Bacterial acyl carrier protein, the small protein that shuttles growing fatty acid chains between enzymes, sets a binder an awkward chemical problem. The face targeted here is mostly helix, with a strip of greasy side chains fenced in by glutamates and aspartates. A binder has to cover the grease snugly and also find something useful to do with the negative charge around it.

The target sequence is: MIFEKVREILAKELNIPADEITMDSNFSDDLGIDSLDLVQLVMELEEAFDITIDDAESIKTVKDAVNYVEAKTA

The binder is a nanobody, which starts as: EVQLVESGGGLVQPGGSLRLSCAASGFTSDHYADSWVRQAPGKGLEWVSYIRIRTGTINYADSVKGRFTISRDNSKNTLYLQMNSLRAEDTASYYCARLPLFGSGEDVWGQGTLVTVSS

Computed backbone of the complex, before any changes:
Amino acid sequence: MIFEKVREILAKELNIPADEITMDSNFSDDLGIDSLDLVQLVMELEEAFDITIDDAESIKTVKDAVNYVEAKTA
Amino acid sequence: EVQLVESGGGLVQPGGSLRLSCAASGFTSDHYADSWVRQAPGKGLEWVSYIRIRTGTINYADSVKGRFTISRDNSKNTLYLQMNSLRAEDTASYYCARLPLFGSGEDVWGQGTLVTVSS
């Protein structure tokens, strides 16, 4: 399931409990990801799902990331 | 090991253009992005653009999309940023950086080159 894998990646890389991460979590406001962390997160998603992300600015919440991955893997 | 050296900064009028270069030395992993990051006076770091070494995928910040173009010359191991239609708000120190996968390695930074956009 895409959300569960995204959550696992975030929990591991941010060193936070997975149960604190929801679809509505904002990377900046809720998870503390800054501009450079976002670039690195986008690369992590590309590697994990074997996709390319060419609109990194569209990814602001966990839901955005899940939707993007779903669109690229459908 | 890997070293990054920026050049091409300077003073330019609004609407003008500059081309930044970043010469890289040393070897590189395909798990990095070559990137431009800027810091306006008194502000935090803002990523501008990056290109994935492995895939060639390019991303731009919305604030520069359509005005800036990132490119890479593999034969010279050099990263470029073509900046067109420059605005006062583009004034910053511009750094090239190699950014690893999240948490997996060490980022590498150049010393920066100053771009001033002023009439």

Residues are numbered straight along each chain, so the nanobody numbers won't match the usual antibody schemes. The structures and the verdicts on binding alike come from a structure prediction model's view of the interface; nothing here was measured in the lab.

In the starting model, the binder's Trp47 sits by the target's Ser35, Val39 and Glu57. Its second loop (CDR2) brings Tyr50 to Val39 and Arg52 to Met43, Glu46 and Glu47. Its third loop (CDR3) lays Leu99 on Val39 and Phe102 near Glu13 and Leu14. Each candidate below changes the best design so far.

### Candidate 1: p.Tyr50Arg

The p.Tyr50Arg form of the binder is predicted to grip the target far less tightly, so Tyr50 stays. This CDR2 residue rests its ring on the target's Val39. With arginine there, the model finds no dependable way to dock the binder, so there are no new contacts to compare. A likely reason is that a charged side chain is a poor partner for greasy Val39.

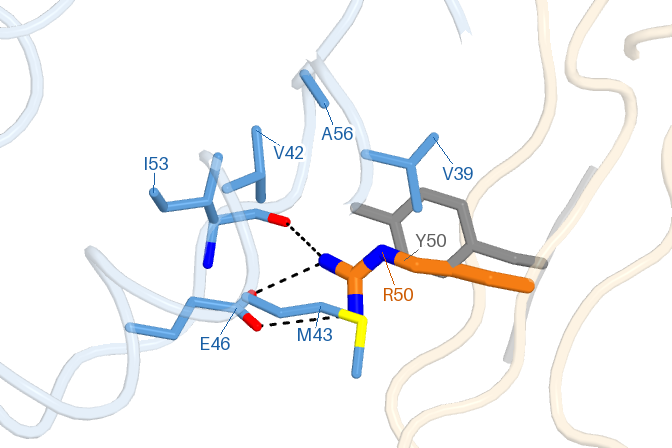
Close-up of p.Tyr50Arg near the target's Val39, Val42 and Met43, with the old side chain gray, the new one orange and the target's residues blue. Throughout, dashed lines are the polar contacts of just the one model drawn; the discussion ignores those that don't recur across predictions.

### Candidate 2: p.Tyr50Ser

The p.Tyr50Ser variant is thought to leave this binder far less able to bind the target, and Tyr50 is kept again. The swap replaces a broad aromatic ring with a tiny polar side chain. The docking is once more too uncertain to read. Serine probably offers too little greasy surface to cover Val39.

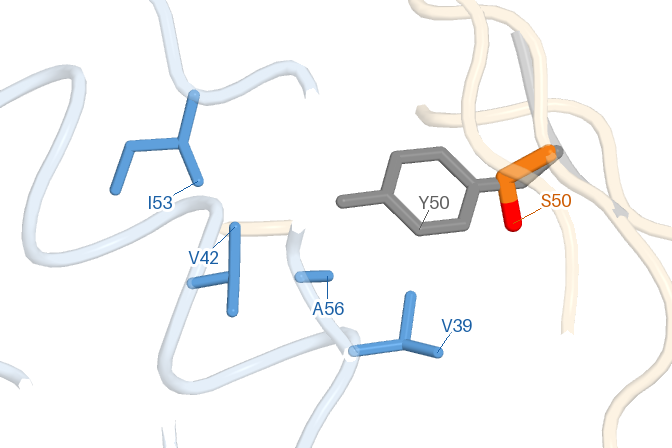
Close-up of p.Tyr50Ser, laid onto the earlier design's pose, near the target's Val39, Val42, Ile53 and Ala56.

### Candidate 3: p.Tyr50His/p.Thr57Pro

With p.Tyr50His/p.Thr57Pro in place, the binder appears to underperform the running best by a wide margin, and neither swap is kept. Both residues are in CDR2: Tyr50 lies on the target's Val39, and Thr57 sits against Asp54. The model can't place this variant reliably. Histidine is more polar than tyrosine, which may suit Val39 less well, but the two swaps came together and the blame can't be divided.

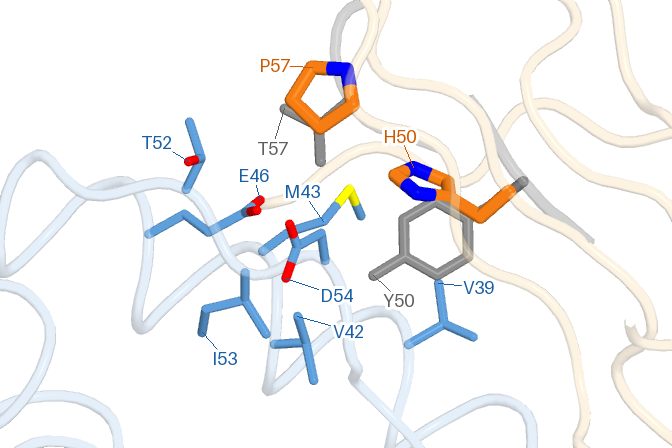
Close-up of p.Tyr50His/p.Thr57Pro, laid onto the earlier design's pose, near the target's Val39, Ile53 and Asp54.

### Candidate 4: p.Tyr50Phe

The predicted effect of p.Tyr50Phe on binding is favorable, and Phe50 is carried forward. The ring still covers the target's Val39, and now also meets Val42 and Ala56. Nearby, the binder's Trp47 picks up Ala56 and its Leu101 reaches Glu44. Phenylalanine is tyrosine without the hydroxyl, so the inference is that a purely greasy ring suits this apolar patch better.

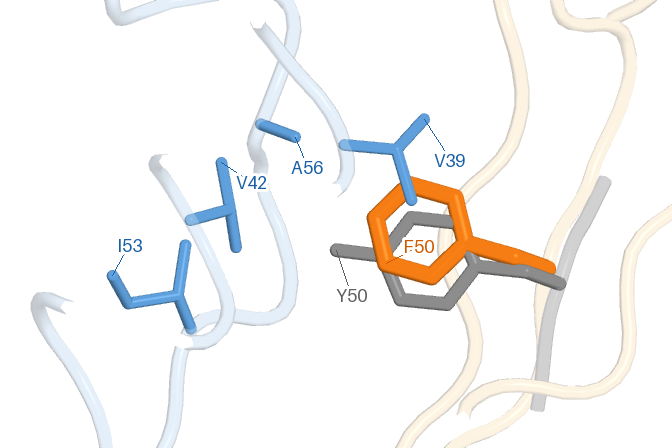
Close-up of p.Tyr50Phe near the target's Val39, Val42, Ile53 and Ala56.

### Candidate 5: p.His31Leu/p.Phe50Trp/p.Arg52Met/p.Leu99Tyr

Owing to p.His31Leu/p.Phe50Trp/p.Arg52Met/p.Leu99Tyr, the complex weakens in the model, and all four swaps are dropped. Trp50 touches the same Val39, Val42 and Ala56 as Phe50 did, and Tyr99 stays on Val39. Met52 gains Val42 but gives up the salt bridges Arg52 made with the target's Glu46 and Glu47. Leu31, in the first loop (CDR1), loses His31's light brush with Glu47. In CDR3, the Pro100 backbone no longer hydrogen-bonds to Gln40. Lost polar contacts may be part of the story, though no single swap can be blamed.

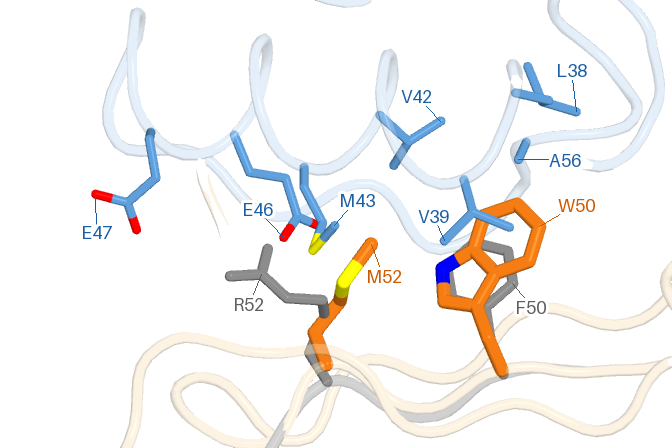
Close-up of p.Phe50Trp and p.Arg52Met near the target's Val39, Val42, Met43, Glu46 and Glu47.

### Candidate 6: p.Ala33Trp/p.Phe50Trp/p.Leu99Asp/p.Leu101Phe

The p.Ala33Trp/p.Phe50Trp/p.Leu99Asp/p.Leu101Phe form of the binder is predicted to grip the target far less tightly, and none of it is kept. Before the change, Ala33 in CDR1 and Leu101 in CDR3 both met the target's Met43, while Phe50 and Leu99 shared Val39. The new arrangement can't be modelled with any certainty. Three enlarged side chains and a new negative charge arrive at once, so the contacts can't say which does the harm.

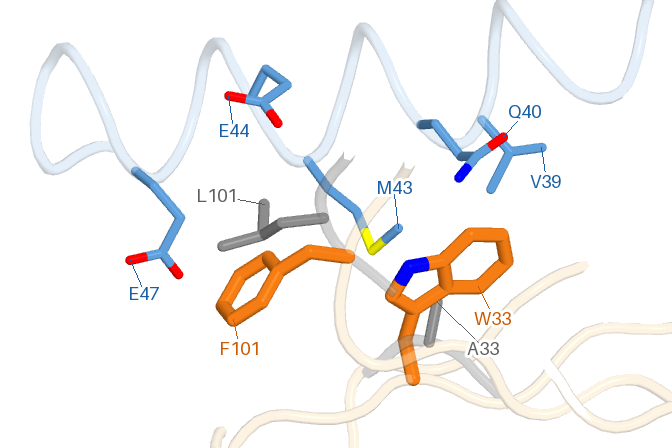
Close-up of p.Ala33Trp and p.Leu101Phe, laid onto the earlier design's pose, near the target's Val39, Met43, Glu44 and Glu47.

### Candidate 7: p.Leu99Glu

The p.Leu99Glu variant is thought to leave this binder far less able to bind the target, so Leu99 stays. This CDR3 leucine rests on Val39, grease on grease. With glutamate, no trustworthy docking emerges. In this version of the binder, at least, a charge beside Val39 probably costs more than it returns.

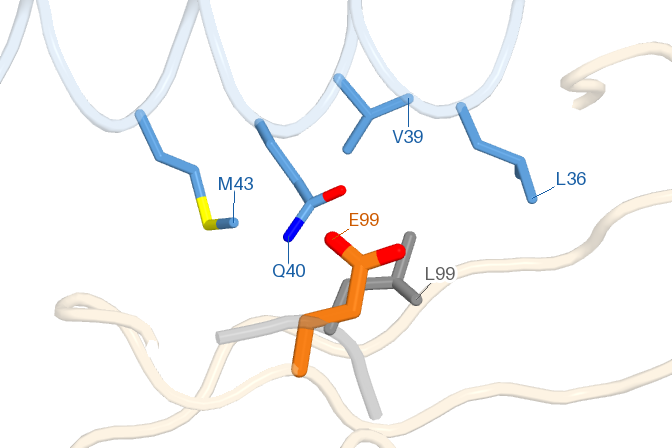
Close-up of p.Leu99Glu, laid onto the earlier design's pose, near the target's Leu36, Val39, Gln40 and Met43.

### Candidate 8: p.Ala33Trp/p.Arg52Glu

With p.Ala33Trp/p.Arg52Glu in place, the binder appears to underperform the running best, and both swaps are set aside. Trp33 keeps Ala33's contact with the target's Met43 and adds Glu46. Arg52 had paired with Glu46 and Glu47, whereas Glu52 puts a negative charge close to Glu46. Repulsion between those like charges is a reasonable suspect, but the larger Trp33 came along with it and may share the blame.

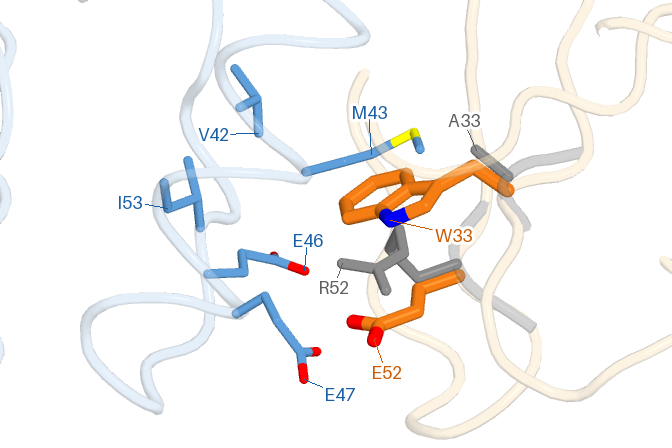
Close-up of p.Ala33Trp/p.Arg52Glu near the target's Met43, Glu46 and Glu47.

### Candidate 9: p.Tyr32His/p.Ala33Glu/p.Phe102Tyr/p.Asp107Glu

The predicted effect of p.Tyr32His/p.Ala33Glu/p.Phe102Tyr/p.Asp107Glu on binding is detrimental, and the four swaps are not kept. Glu33 still meets the target's Met43 but brings a negative charge near Glu46. Tyr102 gains Lys12 and keeps Glu13 and Glu44, yet loses Phe102's contacts with Leu14 and Gln40. His32 grazes Met43 just as Tyr32 did, and Glu107 only brushes Gln40. The like charges at position 33 may hurt, but nothing here isolates them.

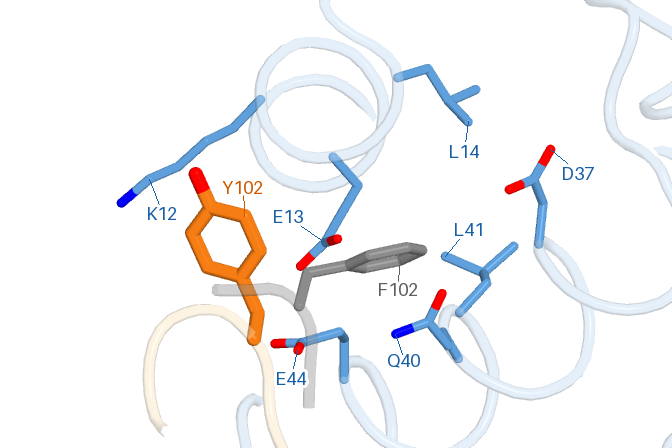
Close-up of p.Phe102Tyr near the target's Lys12, Glu13, Leu14, Gln40 and Glu44.

### Candidate 10: p.Phe50Val/p.Phe102Tyr

Owing to p.Phe50Val/p.Phe102Tyr, the complex weakens greatly in the model, and both phenylalanines stay. Phe50 had covered the target's Val39, Val42 and Ala56, while Phe102 had reached Glu13, Leu14, Gln40 and Glu44 from CDR3. The model offers no firm picture of what replaces them. Valine is greasy but much smaller than phenylalanine, so lost coverage is one possible cause; the tyrosine could be another.

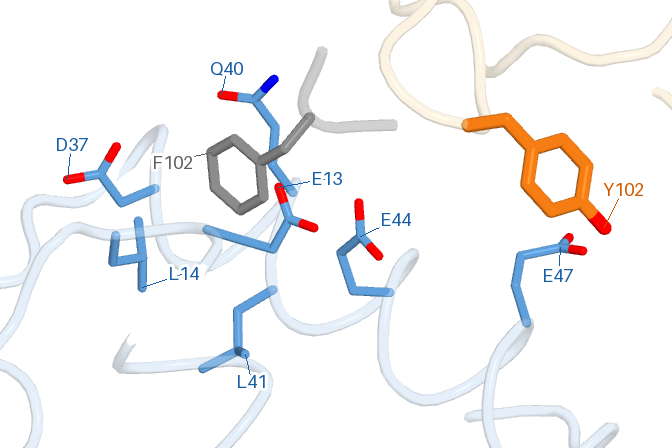
Close-up of p.Phe102Tyr, laid onto the earlier design's pose, near the target's Glu13, Leu14, Gln40 and Glu44.

### Candidate 11: p.Arg52Ile

The p.Arg52Ile form of the binder is predicted to grip the target more tightly, and Ile52 joins Phe50 in the best design so far. The swap gives up two salt bridges, to the target's Glu46 and Glu47, yet Ile52 still lies against Met43 and Glu46. Around it, the binder's His31 now hydrogen-bonds to Glu47, and Thr55 and Thr57 do the same with Glu46. It may be that a greasy side chain suits Met43 better, while polar neighbors serve the acids.

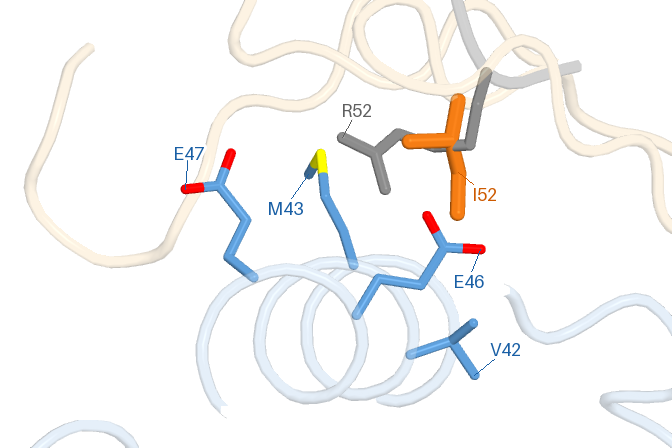
Close-up of p.Arg52Ile near the target's Val42, Met43, Glu46 and Glu47.

### Candidate 12: p.Ile52Arg/p.Arg54Ser/p.Pro100Leu/p.Leu101Phe

The p.Ile52Arg/p.Arg54Ser/p.Pro100Leu/p.Leu101Phe variant is thought to leave this binder far less able to bind the target, so all four swaps are rejected. Arg52 regains its salt bridges with Glu46 and Glu47 but leaves Met43. Ser54 loses Arg54's contact with Glu47, Leu100 loses the backbone hydrogen bond to Gln40, and Phe101 loses Leu101's hold on Met43, Glu44 and Glu47. The restored salt bridges evidently don't offset the rest in the model, though the separate costs are unknown.

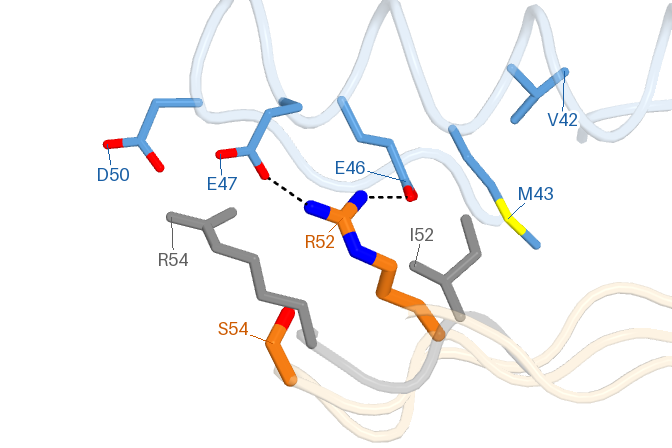
Close-up of p.Ile52Arg and p.Arg54Ser near the target's Met43, Glu46, Glu47 and Asp50.

### Candidate 13: p.Leu99Glu

With p.Leu99Glu in place, now alongside Phe50 and Ile52, the binder appears to underperform the running best by a wide margin, and Leu99 remains. The leucine's place on Val39 is unchanged from before, and glutamate again leaves the docking unresolved. The same inference holds: in this setting, a lone charge is a poor substitute for grease against Val39.

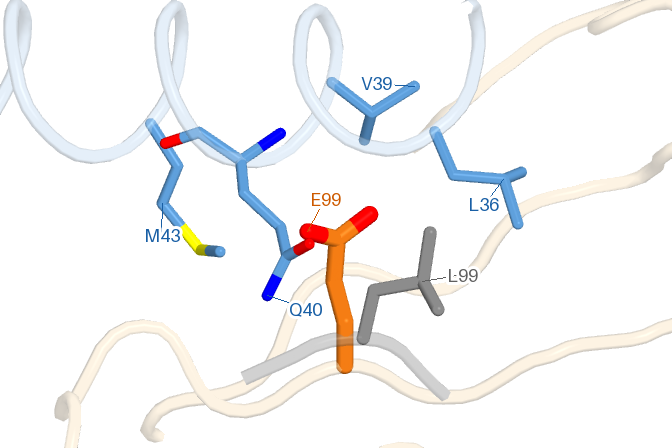
Close-up of p.Leu99Glu, laid onto the earlier design's pose, near the target's Leu36, Val39, Gln40 and Met43.

### Candidate 14: p.Thr57Arg/p.Phe102Tyr

The predicted effect of p.Thr57Arg/p.Phe102Tyr on binding is strongly detrimental, and neither swap is kept. Thr57 had hydrogen-bonded to the target's Glu46 while resting on Ile53 and Asp54. Phe102 had covered a mixed patch that includes Leu14 and Leu41. The new pose is too unsure to interpret. Arginine is far bulkier than threonine and may not fit here, even with acids nearby, but Tyr102 could equally be at fault.

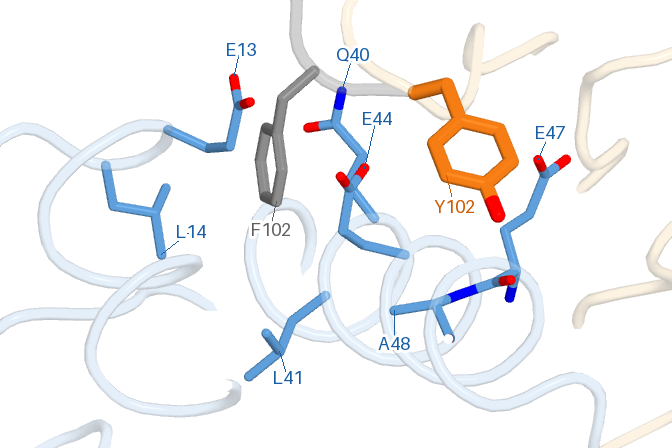
Close-up of p.Phe102Tyr, laid onto the earlier design's pose, near the target's Glu13, Leu14, Gln40, Leu41 and Glu44.

### Candidate 15: p.Arg54Lys/p.Ile58Asn

Owing to p.Arg54Lys/p.Ile58Asn, the complex weakens greatly in the model, and both CDR2 swaps are dropped. Lys54 forms a salt bridge with the target's Glu47, where Arg54 had rested. Asn58 loses Ile58's faint touch on Asp54. Elsewhere, the binder's Trp47 loses its backbone hydrogen bond to Ser35 and its contact with Ala56, and Val37 leaves Leu36. These framework losses fit a weaker complex, but the contacts don't show which swap causes them.

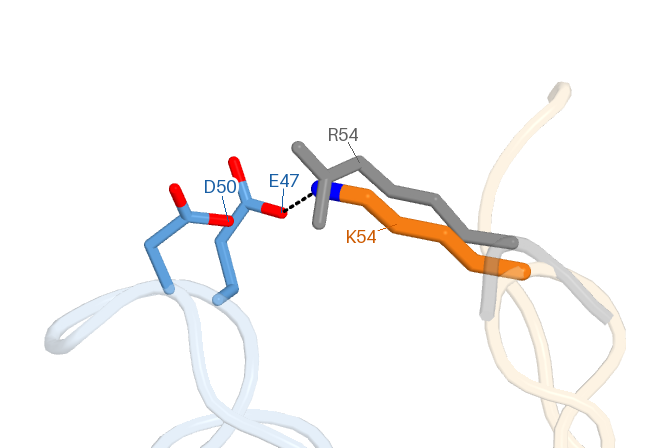
Close-up of p.Arg54Lys near the target's Glu47 and Asp50.

### Candidate 16: p.Leu99Lys

The p.Leu99Lys form of the binder is predicted to grip the target far less tightly, so Leu99 holds its place. Lys99 leaves Val39, hydrogen-bonds to Gln40 and lies along Met43. The whole binder shifts on the target: Trp47 loses its backbone hydrogen bond to Ser35, and Val37 parts from Leu36. As with glutamate, a charge seems ill suited to replace leucine here, and this time its sign is opposite to the target's acids.

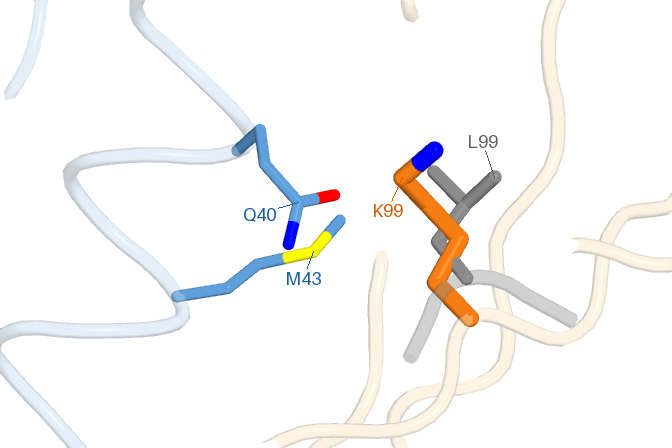
Close-up of p.Leu99Lys near the target's Gln40 and Met43, with the old binder laid onto the new pose.

### Candidate 17: p.His31Asn/p.Thr57Ser

The p.His31Asn/p.Thr57Ser variant is thought to leave this binder better able to bind the target, and both swaps are carried forward. Asn31 keeps the hydrogen bond His31 made to Glu47. Ser57 keeps the one Thr57 made to Glu46, while shedding contacts with Ile53 and Asp54. The Phe102 backbone also hydrogen-bonds to Glu44 again. Both smaller side chains preserve their polar links to the acids, but the contacts don't reveal which swap helps.

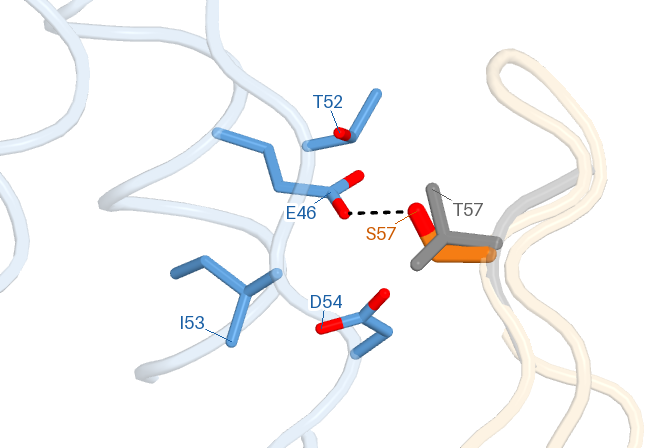
Close-up of p.Thr57Ser near the target's Glu46, Thr52, Ile53 and Asp54.

### Candidate 18: p.Tyr32Leu

With p.Tyr32Leu in place, the binder appears to underperform the running best, and Tyr32 stays. This CDR1 residue only skims the target's Met43, and leucine does the same. The visible changes are next door: Asn31 loses its hydrogen bond to Glu47, and Thr55 loses touch with Thr52. Tyr32 may therefore matter more for supporting its neighbors than for its own contact.

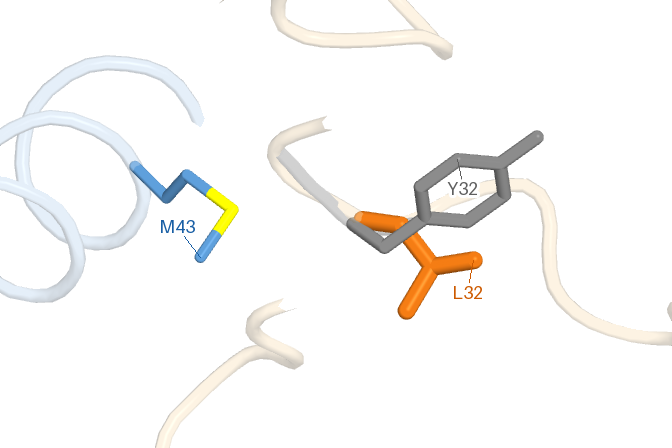
Close-up of p.Tyr32Leu near the target's Met43.

### Candidate 19: p.Asn31Asp/p.Ile58Thr/p.Leu99Glu/p.Phe102His

The predicted effect of p.Asn31Asp/p.Ile58Thr/p.Leu99Glu/p.Phe102His on binding is favorable, and all four swaps are carried forward. His102 hydrogen-bonds to the target's Glu13 and Glu44, giving up Phe102's contacts with Leu14, Asp37 and Gln40. Glu99 lies against Leu36 and Val39. Asp31 loses the link to Glu47, Thr58 still makes only light contact, and the binder's Arg54 moves its salt bridge from Glu47 to Asp50. Histidine's polarity plausibly suits the acids, but the contacts don't explain why Glu99 is accepted in this company after failing alone.

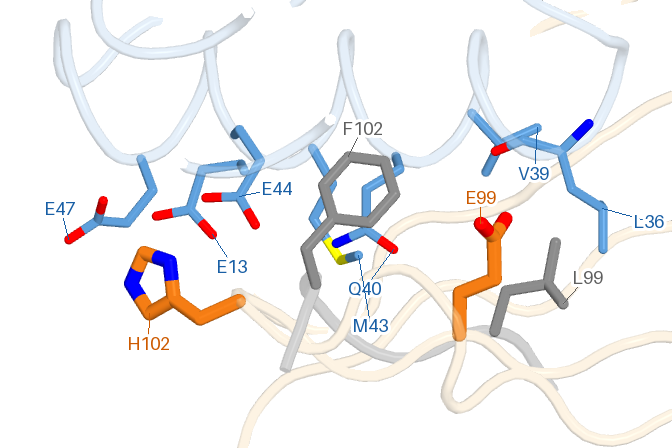
Close-up of p.Leu99Glu and p.Phe102His near the target's Glu13, Leu36, Val39 and Glu44.

### The overall best

This last candidate is the best of the series, and is predicted to bind far better than the starting design. Relative to that start, it carries p.His31Asp, p.Tyr50Phe, p.Arg52Ile, p.Thr57Ser, p.Ile58Thr, p.Leu99Glu and p.Phe102His.

Its sequence is: EVQLVESGGGLVQPGGSLRLSCAASGFTSDDYADSWVRQAPGKGLEWVSFIIIRTGSTNYADSVKGRFTISRDNSKNTLYLQMNSLRAEDTASYYCAREPLHGSGEDVWGQGTLVTVSS

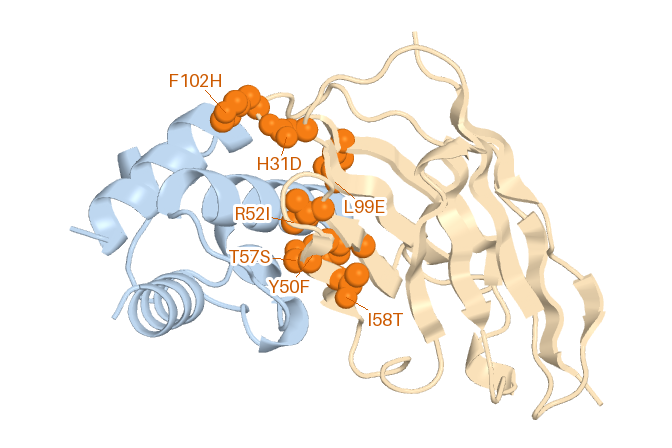
The whole final complex, with the target in pale blue, the binder in pale orange and the side chains that differ from the start as orange spheres.

### What this target wants from a binder

The predictions favor a greasy core with polar groups around it. Position 50 is the clearest case: phenylalanine covers the target's Val39, Val42 and Ala56, while arginine and serine each fail badly on their own. Tryptophan and valine also lose there, but only in company. At position 52, isoleucine against Met43 beats arginine despite the lost salt bridges. Methionine, glutamate and a return to arginine all sit in losing groups.

Around that core, the acids seem best met by modest polar side chains. Ser57 and Thr55 hydrogen-bond to Glu46, and His102 to Glu13 and Glu44. Arg54 is worth keeping for its salt bridge, since both groups that replaced it lose. In the framework, Trp47 holds Ser35 and Lys65 pairs with Asp55.

The predictions advise against a lone charge at position 99, where glutamate and lysine each do badly. Glu99 appears in the final design only alongside three other swaps, so it should be tested with them. They also favor leaving Tyr32 alone, and are wary of tryptophan or glutamate at 33, proline or arginine at 57, and tyrosine at 102, though those were never tried singly.